# Mutating a minibinder against a Bacillaceae thioredoxin family protein

The target is a thioredoxin family protein from Bacillaceae.

Target sequence: MKEWTGDEVSRRIAAEERVIVYLYTPLCGTCQLAKKMMVVAEAALGMEVGMTDLNYAPKLALQYEVESVPCLLIFRNGEVAKRVYAFQSVEHVYHALKDA

Starting binder: NVEIYRRIFRVKLDEEDEKEIIHVIFIMMKSSSDNRGIYARLYKEGDSLYIIITSEDEDFIEEFIDDLRDVIYHNFGAELEEVQ

Predicted complex (target, then binder):
Amino acid sequence: MKEWTGDEVSRRIAAEERVIVYLYTPLCGTCQLAKKMMVVAEAALGMEVGMTDLNYAPKLALQYEVESVPCLLIFRNGEVAKRVYAFQSVEHVYHALKDA
Amino acid sequence: NVEIYRRIFRVKLDEEDEKEIIHVIFIMMKSSSDNRGIYARLYKEGDSLYIIITSEDEDFIEEFIDDLRDVIYHNFGAELEEVQ
């Protein structure tokens, strides 16, 4: 996963048919395990997934009503198509990405 | 028998930033409280937001405060002022 700023995420949402972003914060303990799951699933599917430190993307968090981290957002044609807060397994994340 | 550490801060609010500031503190508090026992309470008075941070973990409360200060300054250009 590549680190994106909140502004980069917004630019991609406006320009691309599909945008996939993993949202985290540094002091989030459960985010480390969720990140490992995302890395595995991204590699298995060959999809581009960004990662964003939500502490430094307050406009993004407010605009898309993000309530907690870890969070996976999938955008299609400028709108939220899928929102995942529960990173139960690599298989769960894999299917969320595959069906995007 | 457990010691509770409490720190209180004030930040001046701009109307345009208020919702974003409150939301970012909420996310920081929630993501930290699940693992390390940070609890924050917010209180608005006039043009100021007061942030009351409590924890049983002295080292983690300092780490949280350092991050909060950096986050508020970076996003909003605002300074956290510690109050007594």
């Amino acid at each position: 996963m590549k680190e994106w700023t909140g502004d980069e995420v917004s630019r991609r949402i406006a320009a691309e048919e599909r945008v996939i972003v993993y949202l985290y914060t540094p002091l989030c303990g459960t985010c480390q395990l969720a990140k490992k799951m995302m890395v595995v699933a991204e590699a298995a599917l060959g999809m581009e997934v960004g990662m964003t430190d939500l502490n430094y993307a307050p406009k993004l968090a407010l605009q898309y009503e993000v309530e907690s981290v870890p969070c996976l957002l999938i955008f299609r044609n400028g709108e939220v198509a899928k929102r995942v807060y529960a990173f139960q397994s690599v298989e769960h994340v894999y299917h969320a990405l595959k069906d995007a | 028998n457990v010691e509770i550490y409490r720190r209180i801060f004030r930040v001046k609010l701009d109307e345009e930033d208020e919702k974003e500031i409150i939301h970012v503190i909420f996310i920081m508090m929630k993501s930290s409280s699940d693992n390390r026992g940070i609890y924050a309470r917010l209180y608005k008075e006039g043009d100021s937001l007061y942030i009351i941070i409590t924890s049983e973990d002295e080292d983690f409360i300092e780490e949280f405060i350092d991050d909060l200060r950096d986050v508020i300054y970076h996003n909003f250009g605002a300074e956290l002022e510690e109050v007594q």

Nothing here is measured in a lab: the structures are predictions, and each effect is judged from the computed interface.

## Trial 1: S32W

S32, in the binder's first helix, only grazes target L27. With tryptophan there, the design scores far below the starting binder, which stays the reference. No reliable binding pose emerges, perhaps because the large ring has no room beside the target loop carrying L27.

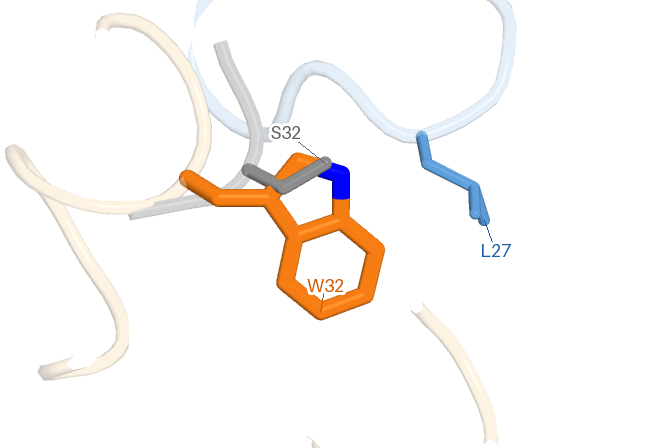
S32W beside target L27, with the old side chain in gray, the new one in orange and target residues in blue. The close-ups each come from a single predicted structure, whose polar contacts are dashed; the text follows the consensus of the predictions, so the two can differ.

## Trial 2: D34T

Binder D34, at the end of helix 1, makes no consistent contact with the target. The modelled interface improves with threonine, and this design becomes the reference. T34 hydrogen-bonds to the backbone of target G29 and T30 and rests against T30, while binder E63 loosens its contact with target L27. Threonine offers both a hydroxyl and a methyl, which probably suits a site with exposed backbone and a small surface to cover.

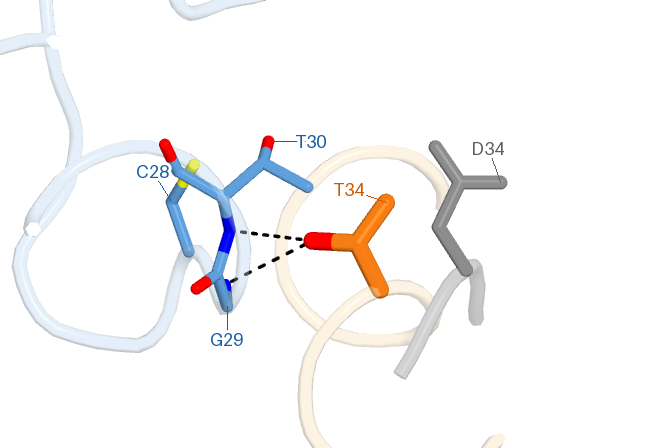
D34T with target C28, G29 and T30.

## Trial 3: E63M

E63, in the binder's second helix, now just brushes target L27. Methionine sends predicted affinity sharply down. It gets no more purchase on L27 than glutamate does, and binder T34 and N35 lose their hydrogen bond and packing, respectively, with target G29. The cost may lie in disturbing that neighboring patch.

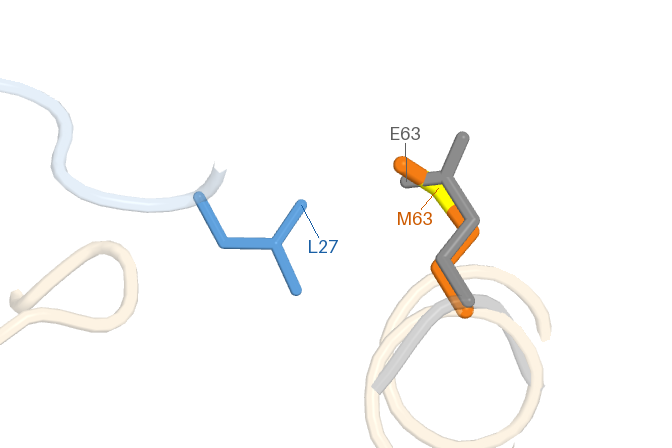
E63M with target L27.

## Trial 4: E20L

Binder E20, in helix 1, lies against target K59 and forms a salt bridge with it. The leucine variant scores far below the reference. L20 touches target P58, K59 and L62, but cannot pair with the lysine's charge. Further along, binder I27 changes partners, K30 leaves target S68, and T34 loses its bond to target G29. The broader packing seems a poor trade for the salt bridge.

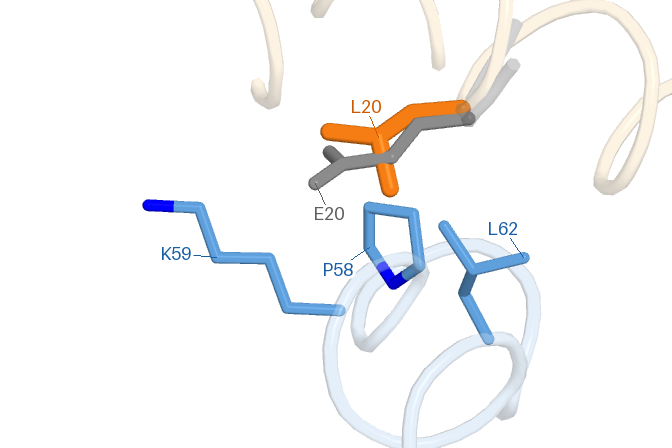
E20L with target P58, K59 and L62.

## Trial 5: E20I

Isoleucine, branched closer to the backbone, replaces the same partner of target K59. The modelled interface deteriorates badly. I20 reaches the same three target residues as leucine, again without a salt bridge. Binder H23 gains a bond to the backbone of target A61, but M28 comes off target N55 and S31 loses its bond to target T25.

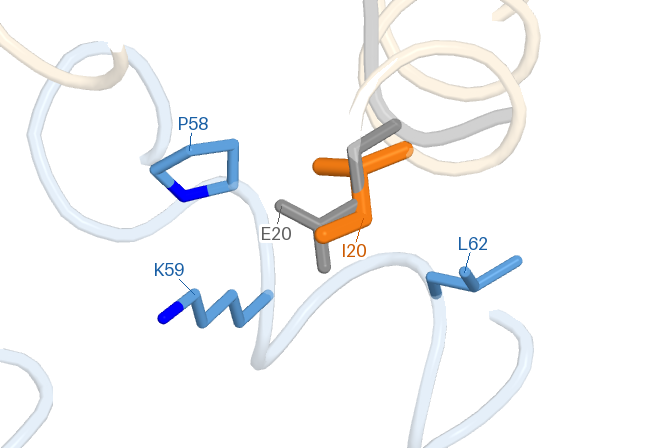
E20I with target P58, K59 and L62.

## Trial 6: E20V

The smaller valine now takes the place of the glutamate paired with target K59. Predicted affinity falls, though less steeply. The contacts change just as they do with isoleucine, so they don't explain the milder penalty. All three hydrophobic replacements give up the charge pair, which is the likeliest shared cause, and E20 stays.

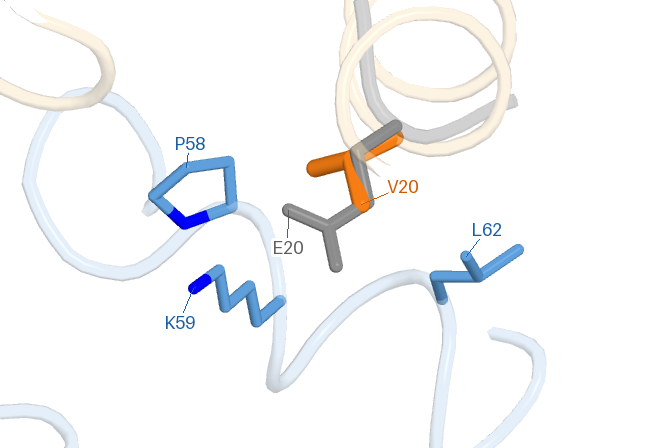
E20V with target P58, K59 and L62.

## Trial 7: F60K

In helix 2, binder F60 sets its ring against target L27. Lysine puts the design far below the reference, with no dependable pose. A flexible, charged side chain is presumably a poor cover for a leucine, since burying the charge means stripping away its water.

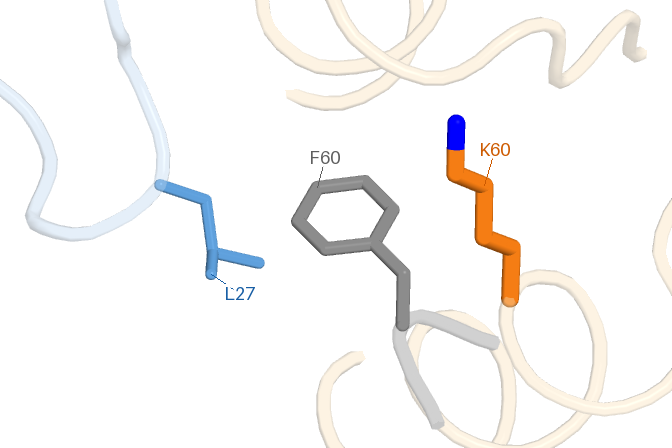
F60K with target L27.

## Trial 8: M29A

Binder M29 belongs to helix 1 and has no lasting contact with the target. Trimming it to alanine raises predicted affinity, and the mutation joins D34T in the reference. A29 makes no regular target contact either, although binder E63 settles back onto target L27. The effect is probably indirect, perhaps through alanine's preference for helices or a change in how the binder packs internally.

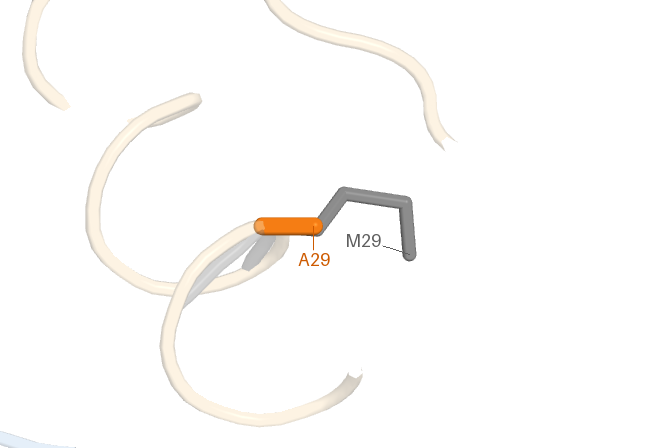
M29A, with no target residue close enough to be drawn.

## Trial 9: S31G and S32A

Binder S31 hydrogen-bonds to target T25, touches C28 and shares a backbone-to-backbone hydrogen bond with G29. Its neighbor S32 grazes target L27. The double mutant scores above the reference and replaces it.

G31 keeps only the backbone bond, and A32 lightly touches target L27 and C28. Meanwhile, binder I27 adds contacts with target L54, V66 and S68. Removing a side chain may let helix 1 sit closer to the target, but the two mutations come together, so neither can be given the credit.

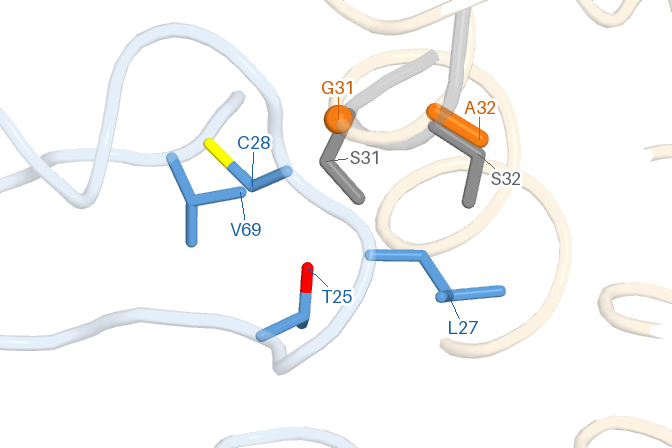
S31G and S32A with target T25, L27, C28 and V69.

## Trial 10: F64S

Binder F64, one helical turn from F60, also leans on target L27. The modelled interface deteriorates with serine. S64 hardly reaches the leucine, and no other contacts change, which points to the loss of hydrophobic cover as the cause.

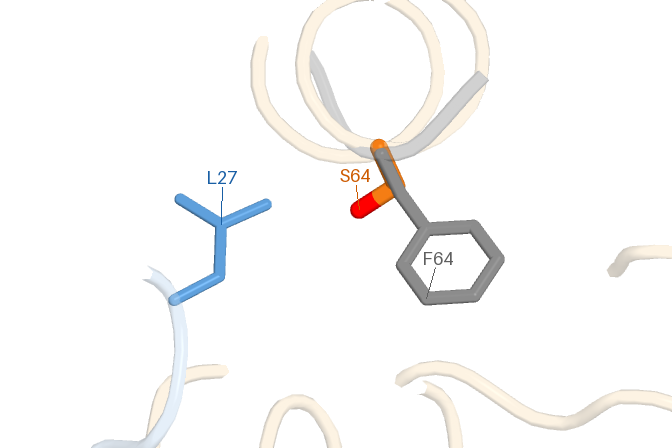
F64S with target L27.

## Trial 11: N75D

Late in helix 2, binder N75 hydrogen-bonds to the backbone of target N55 and sits against P58. Aspartate brings a large fall in predicted affinity. D75 holds no stable target contact, and binder I27 loses target V66, E67 and S68. Aspartate has nearly the shape of asparagine but lacks its NH2 donor, so it would repel a backbone carbonyl that asparagine could bond to.

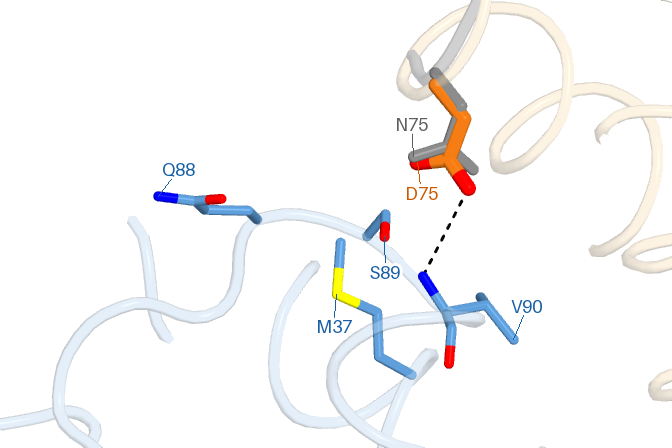
N75D with target M37, Q88, S89 and V90, the old binder laid onto the new pose.

## Trial 12: K19L and N75S

Binder K19, in helix 1, skims target L62, while N75 has its contacts with target N55 and P58. Together, these mutations score far below the reference. L19 remains marginal, and S75 keeps P58 but loses the hydrogen bond. Binder I27 sheds the same three contacts as before. Serine may be too short to reach the backbone, though K19L could share the blame.

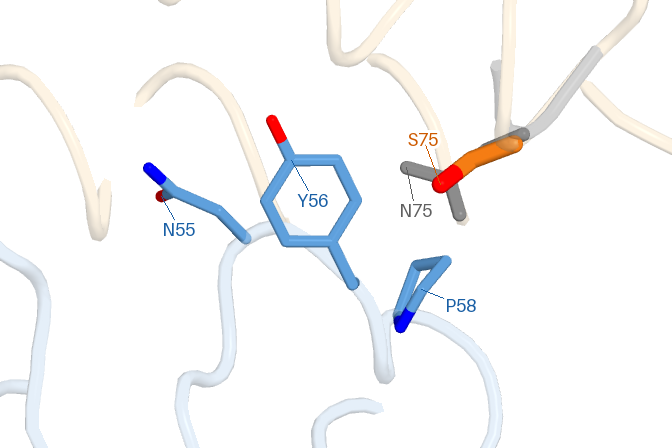
N75S with target N55, Y56 and P58.

## Trial 13: F26H and N75L

Binder F26, in helix 1, has no persistent target contact, and it changes along with N75, the partner of the target N55 backbone. Predicted affinity drops steeply. H26 barely meets target E67. L75 packs against target Y56 and P58 but cannot hydrogen-bond, and binder I27 again loses those three contacts. F26H clouds the attribution, yet every replacement of N75 lacks the backbone bond, which suggests that it matters.

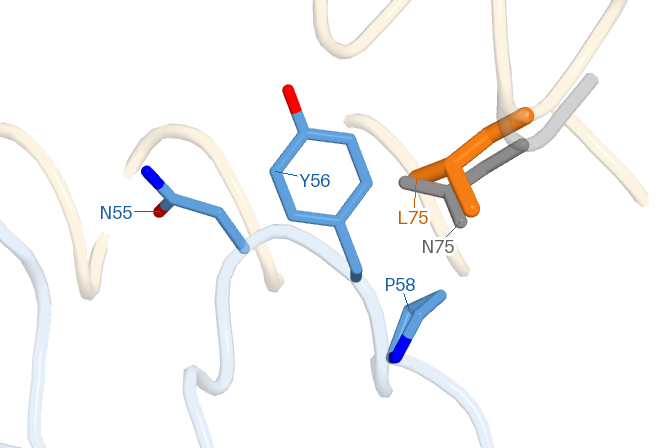
N75L with target N55, Y56 and P58.

## Trial 14: G31I

Binder G31 meets the target through its backbone bond to G29. Isoleucine makes the modelled interface much worse. The new side chain contacts target L27, C28 and V69, but the backbone bond disappears and binder I27 loses target L54, V66 and S68. Those are the contacts gained in trial 9, so the added bulk probably props the helix away from the target.

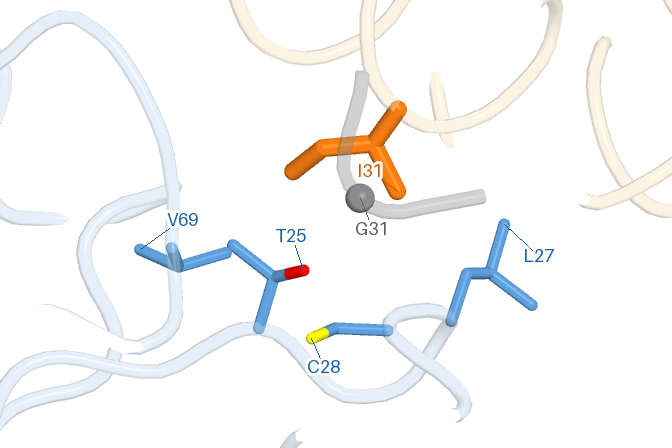
G31I with target T25, L27, C28 and V69.

## Trial 15: V24L

Binder V24, in helix 1, rests on target N55. Leucine scores about level with the reference and is not carried forward. L24 reaches target P58 as well and binder E20 picks up target L62, while binder I27 lets go of target E67 and S68. The extra carbon seems to fit, with gains and losses roughly cancelling.

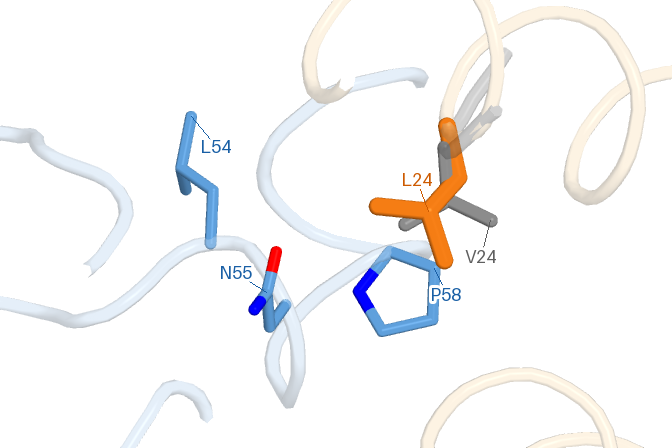
V24L with target L54, N55 and P58.

## Trial 16: H23R

In helix 1, binder H23 hydrogen-bonds to the backbone of target A61 and V66 and lies against A61 and L62. Arginine leaves predicted affinity essentially unchanged, so the reference keeps histidine. R23 preserves both bonds but drops L62, which binder K19 now contacts. Binder I27 again loses target E67 and S68, apparently at little cost. Both histidine and arginine can donate hydrogen bonds, which likely explains the tolerance.

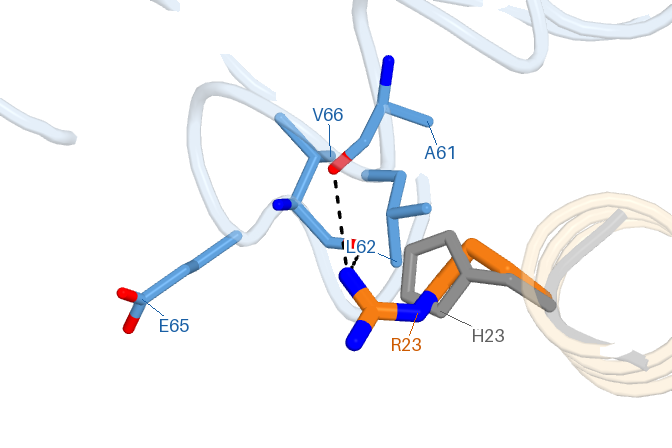
H23R with target A61, L62, E65 and V66.

## Trial 17: K19E and G31D

Binder K19 is at the fringe of target L62, and G31 bonds to the backbone of target G29. With both made acidic, the design lands far below the reference and has no convincing pose. Aspartate plausibly crowds position 31 and buries a charge there, but its effect cannot be separated from the charge reversal at 19.

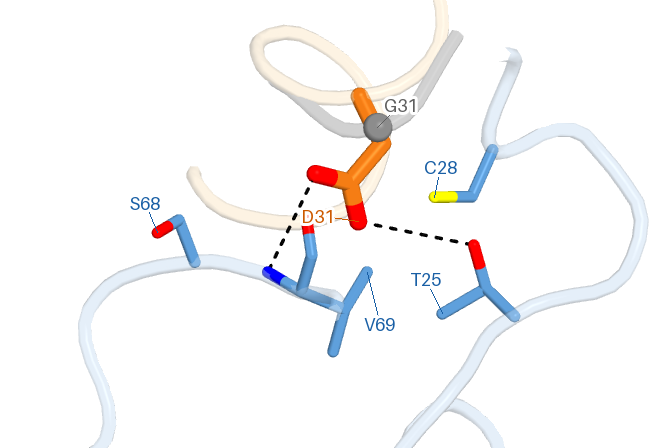
G31D with target T25, C28, S68 and V69.

## Trial 18: F60Q

Binder F60, whose ring covers target L27, changes to the polar but neutral glutamine. The modelled interface deteriorates severely, and no trustworthy pose is found. Since lysine does the same, the common problem is probably losing the hydrophobic ring, whatever the replacement's charge.

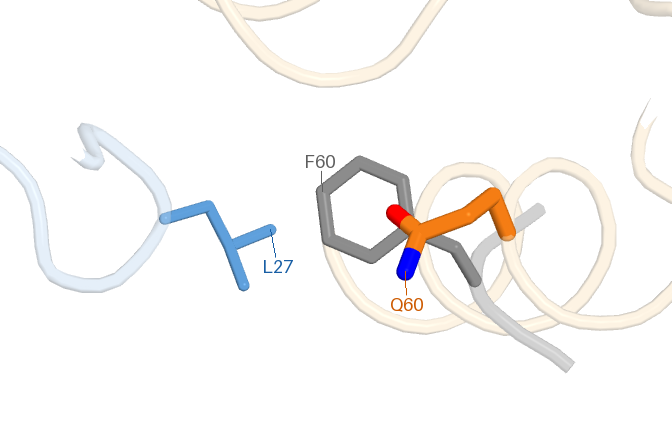
F60Q with target L27.

## What this target wants from a binder

The best design is the one from trial 9. It carries M29A, S31G, S32A and D34T, and its confidently predicted interface scores far above the starting one.

Final binder: NVEIYRRIFRVKLDEEDEKEIIHVIFIMAKGASTNRGIYARLYKEGDSLYIIITSEDEDFIEEFIDDLRDVIYHNFGAELEEVQ

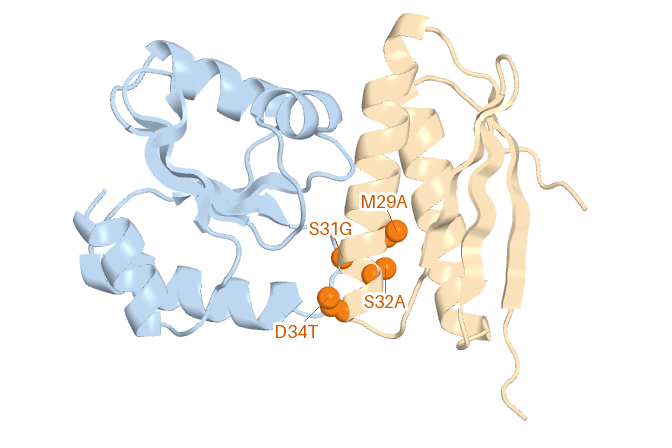
The final complex, with the target in pale blue, the binder in pale orange and side chains that differ from the start as orange spheres.

The predictions favor hydrophobic cover for target L27, supplied by binder F60 and F64. Beside the target's L27–T30 stretch, they favor small residues on helix 1, with G31 and A32 as a pair and T34 bonding to the backbone. Alanine at binder position 29 helps without a direct contact. Binder I27, never mutated here, spans target L54 and V66–V69.

Elsewhere, the models prefer specific polar partners: binder E20 for target K59, N75 for the backbone of target N55, and histidine or arginine at 23 for the backbone of target A61 and V66. Binder position 24 accepts valine or leucine.

The predictions argue against bulk at binder positions 31 and 32, polar replacements for F60 or F64, methionine at 63, and trading E20 or N75 for hydrophobic residues. Side chains that touch more of the target repeatedly score lower when they give up a salt bridge or a hydrogen bond to its backbone.